Reshaping a nanobody against a viral capsid protein

Our target is a capsid protein from an uncultured virus, or possibly one domain of it.

Target sequence: MAFKRKSYRKKRVFKRRAIRRVYKRVMRPETKTIYNTGTTPCDTVGTISLLNGIQQGDTGDNREGRKITLKGIQLRGVDYATDTTGKDQMHRIMIVQQLRPNGTYPLINDILQATTISSLRNRYKLHDFKVLVDKTITLNASGESGSTRLIRIYKKLFLNQYFNSQNTGNVADIQTNALYLIAIGSNATGATAGAFGYTVQLSFVDN

Starting nanobody sequence: DVQLQASGGGSVQAGGSLRLSCVASQNISRFLGMGWYRQVPGSQRERVALIVLDRTPYAGSVEGRFTISRDNAKNSIYLQMNNLKPEDSAVYYCRATDDDYYWGQGTQVTVSS

Predicted structure:
Amino acid sequence: MAFKRKSYRKKRVFKRRAIRRVYKRVMRPETKTIYNTGTTPCDTVGTISLLNGIQQGDTGDNREGRKITLKGIQLRGVDYATDTTGKDQMHRIMIVQQLRPNGTYPLINDILQATTISSLRNRYKLHDFKVLVDKTITLNASGESGSTRLIRIYKKLFLNQYFNSQNTGNVADIQTNALYLIAIGSNATGATAGAFGYTVQLSFVDN
Amino acid sequence: DVQLQASGGGSVQAGGSLRLSCVASQNISRFLGMGWYRQVPGSQRERVALIVLDRTPYAGSVEGRFTISRDNAKNSIYLQMNNLKPEDSAVYYCRATDDDYYWGQGTQVTVSS
């Protein structure tokens, strides 16, 4: 008999460890859903916020490894004007994908030609960023129906996101496919500007 | 299916204080925003105060005098109204938002000179 008894015992131990790893790979990994909240001003300066900073860990709110597949992003929130003068204002809310993040936030001028409601893309960096959502909202702070807007965004995704060895939950961890919220408003920073308060839901699969 | 019960209105002389309460039939942590509105007869409802996450914007006419607050354990929001003026007289409504807008019944506030 040519059976390798030593190989069988190594295969048995390796098989248990490999079965657990293969089980996760072969078994359809359950979709994880995490929630984050944020608030951003909507003014002429503009803001950029990371949406998909996911920390590594063992809970349903964490990624297990350094790779995930993003399946979707849902953003729900209240966009509002705080101006007591009753002036109309416009907000621009964008979701932007950066394909190859470099460890720091991009500038809004890397994405748009200017930080304005009407600005077009920065033509020199079209290939670095993909605009997934671009909404323009008009608000009137003194009006009942115009002083707030429910914002509901859902994007079905299929994005492989790779992380480095860091676990800060910030852009520094991300090697591919950072997702940003950009908020711009027509009023200058201060009491006359508005804001956007939101919950973001990320759906993803480990591996 | 969301029910909001507003209370605490009444009559007070100028310079006085009142505290409004709004109790929700559901856990208020589900709502994206909650707030107080007021209406004078013949006018549209106007926003007085709003809670959205960690922000509490106020109408300019009430800033510094009114304070909105939230108690998740009691499923309630409140409006503390200090230094009341006759122009604050109105019917006050609470509102909650998630997928839709939900209104409470009004509570009358009357401020006499």
């Amino acid at each position: 008999m040519a059976f390798k008894r030593k190989s069988y015992r190594k295969k048995r131990v390796f098989k248990r460890r490999a079965i657990r790893r293969v089980y996760k790979r072969v078994m359809r990994p359950e979709t994880k859903t995490i929630y984050n909240t944020g608030t951003t001003p909507c003014d002429t300066v503009g803001t950029i916020s990371l949406l998909n900073g996911i920390q590594q860990g063992d809970t349903g709110d964490n990624r297990e490894g350094r790779k995930i597949t993003l399946k979707g992003i849902q953003l729900r929130g209240v966009d509002y004007a705080t101006d007591t003068t009753g002036k109309d204002q416009m907000h621009r809310i964008m979701i932007v994908q950066q394909l190859r993040p470099n460890g720091t936030y991009p500038l809004i001028n890397d994405i748009l030609q200017a930080t304005t409601i009407s600005s077009l893309r920065n033509r020199y960096k079209l290939h670095d960023f993909k605009v997934l959502v671009d909404k323009t909202i008009t608000l009137n702070a003194s009006g009942e129906s115009g002083s707030t807007r429910l914002i509901r965004i859902y994007k079905k995704l299929f994005l492989n996101q790779y992380f480095n060895s860091q676990n800060t939950g910030n852009v520094a961890d991300i090697q591919t496919n950072a997702l940003y919220l950009i908020a711009i408003g027509s009023n200058a920073t201060g009491a006359t500007a508005g804001a956007f308060g939101y919950t973001v839901q990320l759906s993803f699969v480990d591996n | 299916d969301v029910q909001l019960q507003a209370s605490g209105g009444g009559s007070v002389q100028a310079g006085g204080s009142l505290r409004l309460s709004c109790v929700a039939s559901q856990n208020i942590s589900r709502f994206l925003g909650m707030g107080w509105y007021r209406q004078v007869p013949g006018s549209q409802r106007e926003r007085v105060a709003l809670i959205v996450l960690d922000r509490t914007p106020y109408a300019g006419s009430v800033e510094g005098r009114f304070t909105i607050s939230r108690d998740n354990a009691k499923n309630s929001i409140y409006l503390q109204m200090n230094n009341l003026k006759p122009e604050d007289s109105a019917v006050y409504y609470c509102r909650a938002t998630d997928d839709d807008y939900y209104w409470g019944q009004g509570t009358q506030v009357t401020v006499s000179s």

The site is built from strands carrying the target's T37 to T39, R76 to Y80, T148 to R152 and A195 to T199, along with loops around T82 and E144. The nanobody meets it with all three CDR loops and some framework. Numbering runs sequentially along each chain, with no antibody scheme. Every structure and binding outcome here is computed, and none has been tested by experiment. Mutations are always in the nanobody, and each mutant is built from, and compared with, the best design so far.

We begin with G33A in CDR1 and T97I in CDR3. The glycine only grazes the target's V78, while the threonine rests on its L150. The pair is predicted to strengthen binding, and we keep both. A33 now packs against V78, and I97 stays on L150. Extra nonpolar surface probably suits this greasy patch, though we cannot divide the credit.

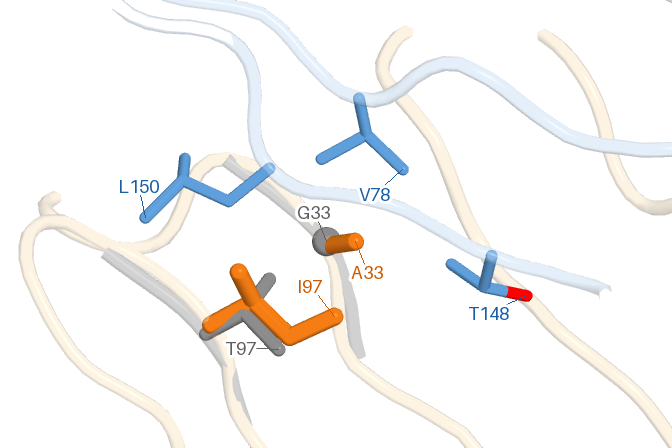
T97I and G33A near V78, T148 and L150, with old side chains in gray, new ones in orange and target residues in blue. In every panel, a dashed line is a polar contact in that particular model; a bond that most other predictions lack is treated as absent in the text.

Next come P57M in CDR2 and I97F. The proline lies against the target's Y80 and T82, the isoleucine against L150. This mutant is a poorer predicted binder. F97 reaches T148 as well as L150, but M57 retains only Y80, and the nanobody's R47 loses a hydrogen bond to the target's T82 backbone. Either mutation could be responsible.

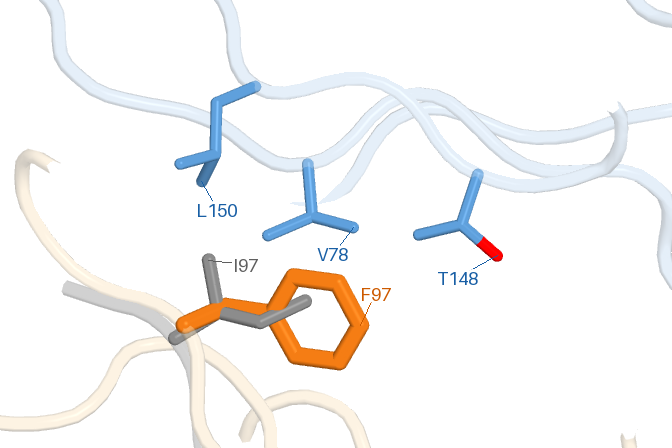
I97F beside the target's V78, T148 and L150.

D100G removes a CDR3 side chain that just brushes the target's L150. The change is predicted to be neutral, so we retain the aspartate. Glycine makes the same faint contact, suggesting that this side chain contributes little.

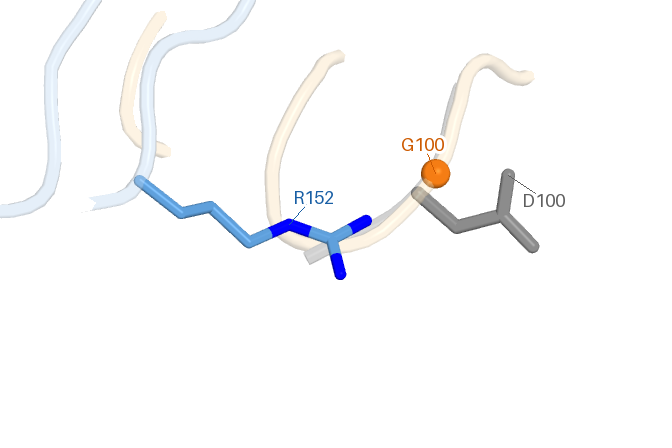
D100G near the target's R152.

Now take R55K in CDR2 with D99S in CDR3. R55 leans on the target's T39, while D99 forms a salt bridge with R76 and a backbone hydrogen bond to R152. Affinity is expected to stay about the same, and neither is adopted. K55 still meets T39, and S99 preserves the backbone bond. The salt bridge is gone, so it appears dispensable.

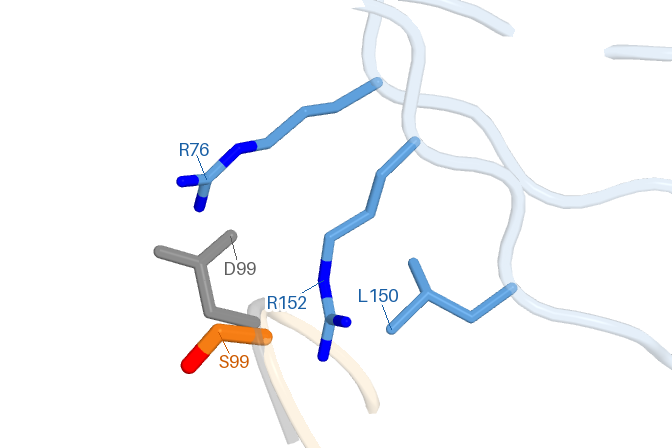
D99S with the target's R76, L150 and R152.

L53V shortens a CDR2 leucine that sits on the target's T37, G197 and Y198. Predicted binding is essentially unchanged, and leucine stays. The valine settles against T39 and G197, so a smaller hydrophobic group seems able to trade one set of contacts for another.

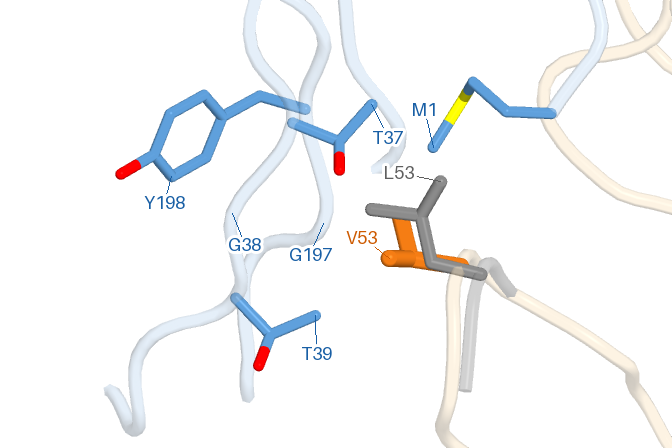
L53V among the target's T37, G38, T39, G197 and Y198.

The next mutant combines Y58W in CDR2 with I97S. The tyrosine scarcely reaches the target's T82, and the isoleucine covers L150. The predicted effect is strongly negative, with no reliable binding arrangement to inspect. A small polar serine may leave the hydrophobic patch uncovered, but the larger ring at 58 could also be at fault.

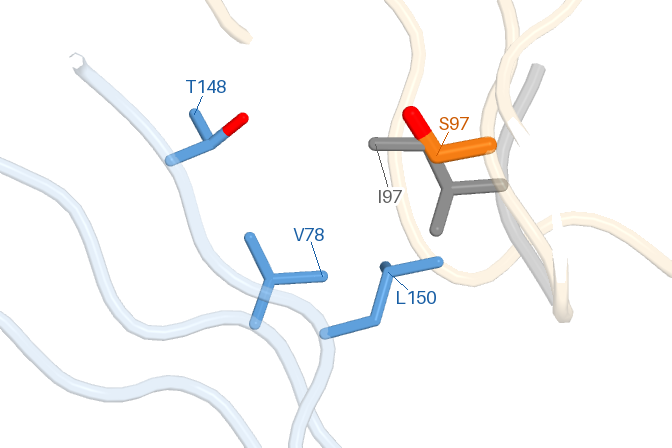
I97S near the target's V78, T148 and L150.

D98Y replaces a CDR3 aspartate that has only glancing contact with the target's L150. It is expected to enhance affinity, and we carry it forward. The tyrosine itself hardly touches the target either. Elsewhere, the nanobody's I97 gains the target's V78, Y101 gains R149 and L53 gains T39, while D99 loses its salt bridge to R76. The benefit may be indirect, through the way CDR3 sits.

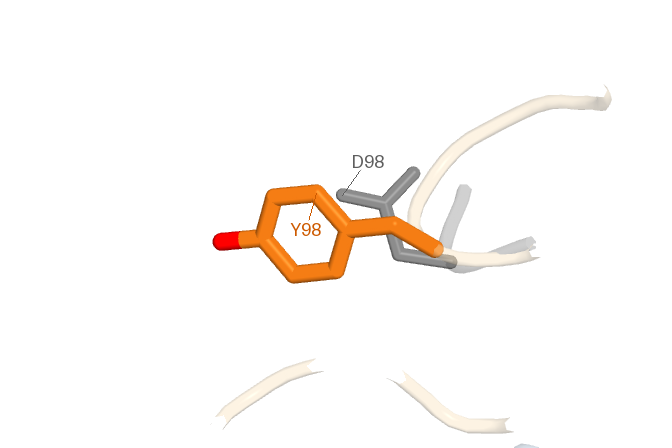
D98Y, with no target residue close enough to be drawn.

In CDR2 we now try L53S and P57K. The leucine contacts the target's T37, T39 and G197, and the proline contacts Y80. Together they are predicted to be highly deleterious. S53 merely skims the surface, and K57 leaves Y80 for T82. Both give up nonpolar packing, a plausible cause that we cannot assign to just one.

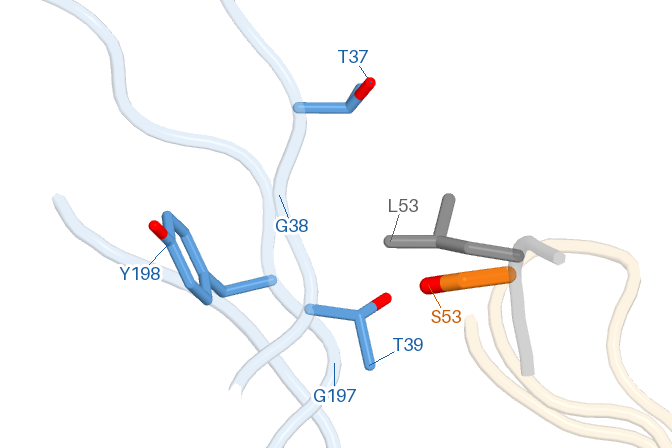
L53S with the target's T37, G38, T39, G197 and Y198.

A33E and L53V alter the alanine on the target's V78 and the leucine on T37, T39 and G197. This is a much poorer predicted binder. V53 packs on T39, G197 and Y198, but E33 makes little contact. The nanobody's R45 loses a salt bridge to the target's E144, and R47 loses hydrogen bonds to S147 and T148. Since L53V alone was neutral earlier, the likelier culprit is a charge placed beside hydrophobic V78.

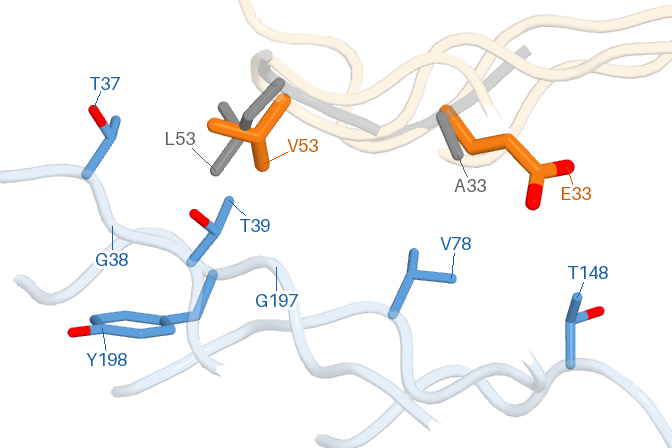
L53V and A33E, with target residues including T39, V78, T148 and G197.

We turn to L32W in CDR1 and R95D in CDR3. L32 lies across the target's R76, G77 and V78, whereas R95 is at the fringe of E144 and T148. The mutant is predicted to weaken binding sharply and yields no trustworthy complex. Tryptophan may be too bulky, or the new aspartate may be repelled by the target's E144.

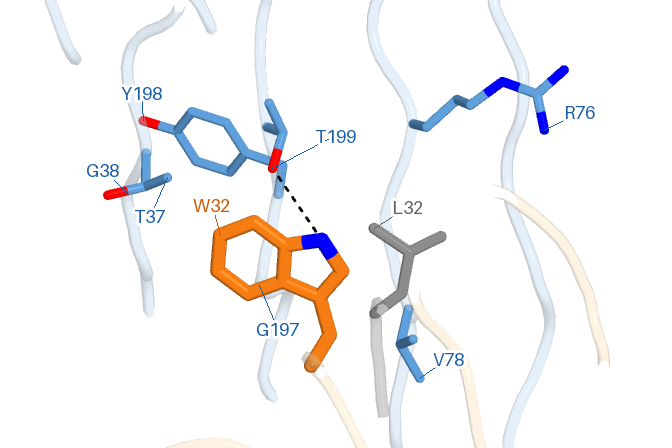
L32W, with target residues including R76, V78, G197 and Y198.

Y101F removes just a hydroxyl from CDR3. The tyrosine packs against the target's R149 and L150 and hydrogen-bonds to the L150 backbone. The mutation is expected to reduce affinity. Phenylalanine keeps the L150 packing but loses both the hydrogen bond and R149, which suggests that the hydroxyl helps hold the ring in place.

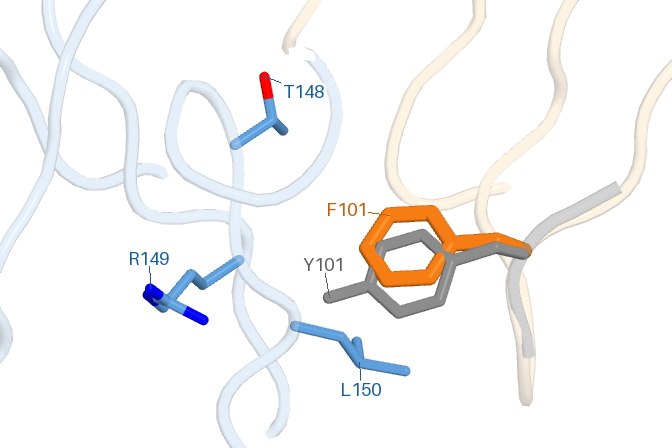
Y101F beside the target's T148, R149 and L150.

Staying in CDR3, consider I97L with D100S. The isoleucine spans the target's V78 and L150, and the aspartate lightly touches L150 and R152. Predicted binding falls steeply. L97 meets the same partners and S100 remains peripheral, yet the nanobody's L32, L53 and Y101 lose the target's R76, T39 and R149, respectively. Given that glycine was tolerated at 100, leucine's different branching may be unsettling the fit.

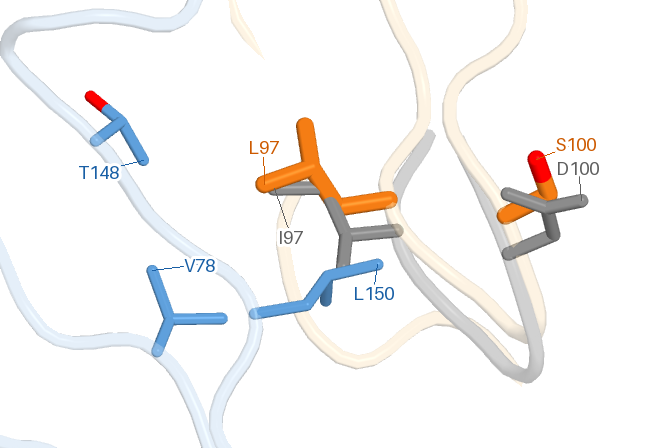
I97L and D100S near the target's V78, T148 and L150.

Back in CDR2, we pair D54E with R55L. D54 is barely in reach of the target's T39, while R55 hydrogen-bonds to T39 and packs against it and A195. The predicted effect is positive, and this becomes the best design so far. E54 now hydrogen-bonds to T39 and packs on it, and L55 lies against T39 and Y80. The longer acid seems to take over the polar role while leucine covers an aromatic ring, although neither is tested alone.

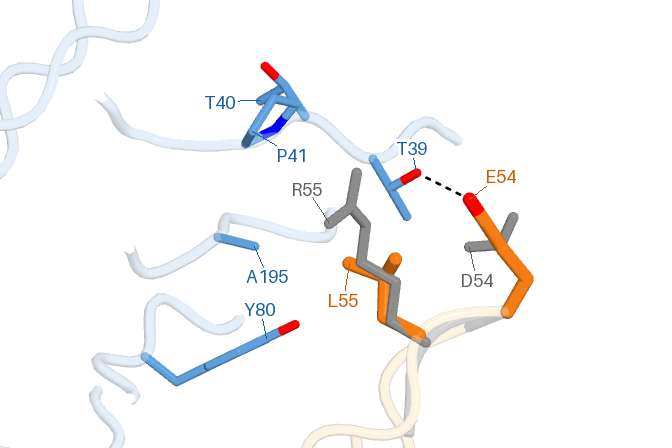
R55L and D54E with the target's T39, T40, P41, Y80 and A195.

I97V trims one carbon from the isoleucine on the target's V78 and L150. This is predicted to weaken binding. Valine still touches both, but the nanobody's L32 loses V78. Isoleucine probably fills the space more completely and supports the packing next to it.

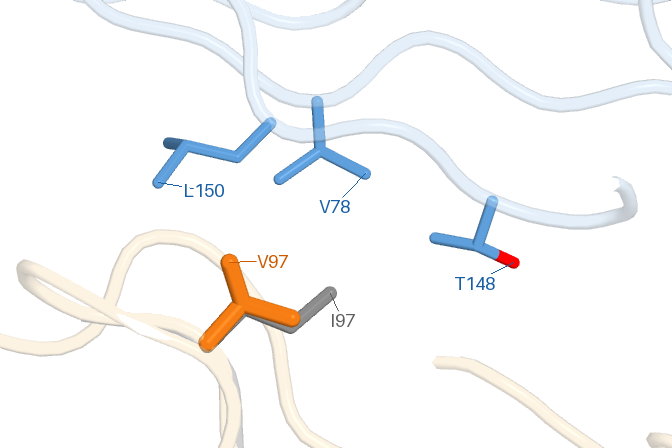
I97V with the target's V78, T148 and L150.

A33M and E54T change the alanine against the target's V78 and the glutamate bonded to T39. Affinity is expected to drop substantially, and the model offers no dependable placement. Methionine may crowd V78, or threonine may be too short to reach T39, but we have no contacts to check.

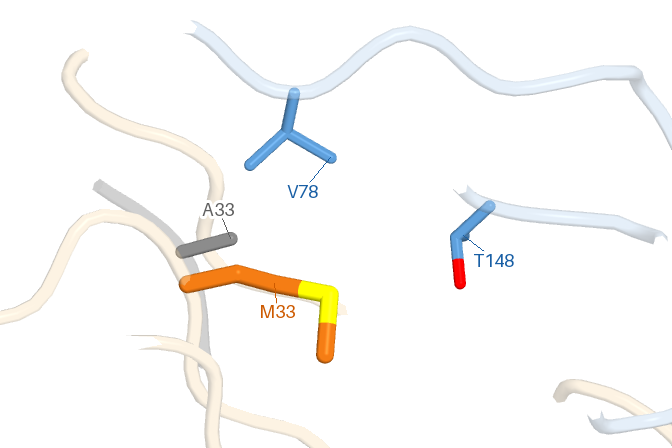
A33M near the target's V78 and T148.

Then we have L50V in CDR2 with R95M. L50 packs against the target's Y80 and T148, and R95 only skirts E144 and T148. The combination is predicted to be severely deleterious, again without a credible complex. Valine could leave a gap at Y80, and methionine removes a positive charge near E144. Both mutants that replace R95 fare badly, but each carries another mutation.

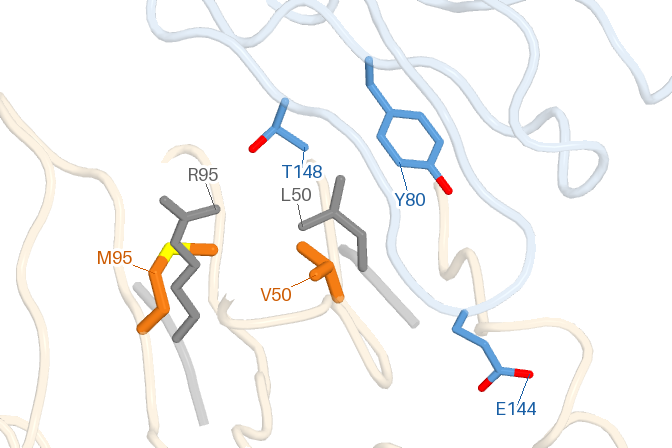
L50V and R95M with the target's Y80, E144 and T148.

L32F puts an aromatic ring in place of the leucine lying over the target's R76, G77 and V78. The result is a far poorer predicted binder, with no convincing docked structure. This time the mutation stands alone. Together with the earlier tryptophan mutant, it suggests that large, rigid rings fit poorly against this stretch of strand.

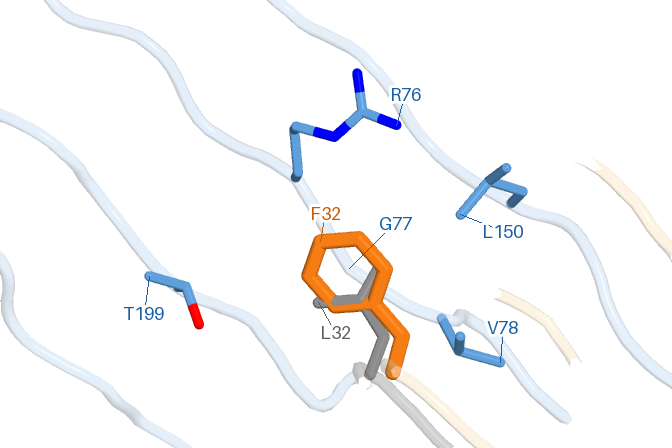
L32F, with target residues including R76, G77, V78 and L150.

P57M, by itself, replaces the proline resting on the target's Y80. It is expected to reduce affinity greatly. Methionine still reaches Y80, but the nanobody's L50 loses that ring, L53 exchanges the target's T37 for Y198, and E54 loses its hydrogen bond to T39. Proline's constrained backbone probably organizes CDR2, which would fit the poor showing of both earlier mutants at 57.

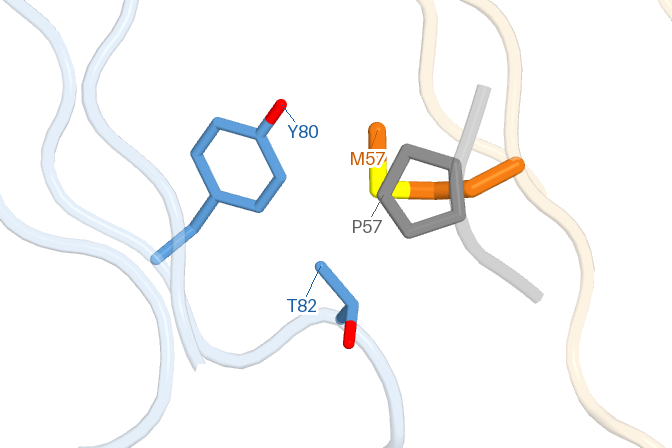
P57M beside the target's Y80 and T82.

The best design overall carries G33A, D54E, R55L, T97I and D98Y. It is a far better predicted binder than the start, and its interface is modelled with confidence.

Final nanobody sequence: DVQLQASGGGSVQAGGSLRLSCVASQNISRFLAMGWYRQVPGSQRERVALIVLELTPYAGSVEGRFTISRDNAKNSIYLQMNNLKPEDSAVYYCRAIYDDYYWGQGTQVTVSS

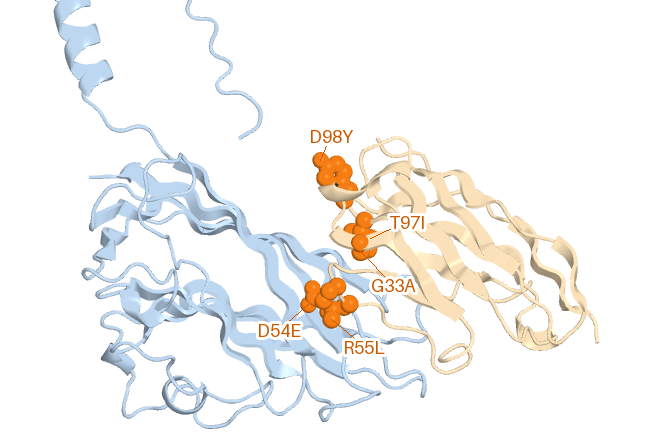
The whole final complex, with the target in pale blue, the nanobody in pale orange and side chains that differ from the start as orange spheres.

So what does this target want? The predictions favor closely fitted aliphatic side chains over its V78 and L150: leucine at nanobody position 32, a small alanine at 33 and isoleucine at 97. Around the target's Y80, they favor nonpolar cover from the nanobody's L50, V52, L55 and P57. Position 53 accepts leucine or valine, and glutamate at 54 supplies a hydrogen bond to the target's T39.

In CDR3, the predictions favor tyrosine at 101 for its bond to the target's backbone, and tyrosine at 98 for an apparently indirect benefit, while the acidic side chains at 99 and 100 seem to matter little. The framework's Q44, R45 and W103 engage the target's E144, and Y37 and R47 hydrogen-bond to T148, though none of these is varied.

The clearest things to avoid, by prediction, are an aromatic ring at 32, losing the proline at 57, shortening I97 and removing the hydroxyl of Y101. Paired mutations add more tentative warnings against charge or bulk at 33, polar residues at 53 or 97, and replacing L50 or R95.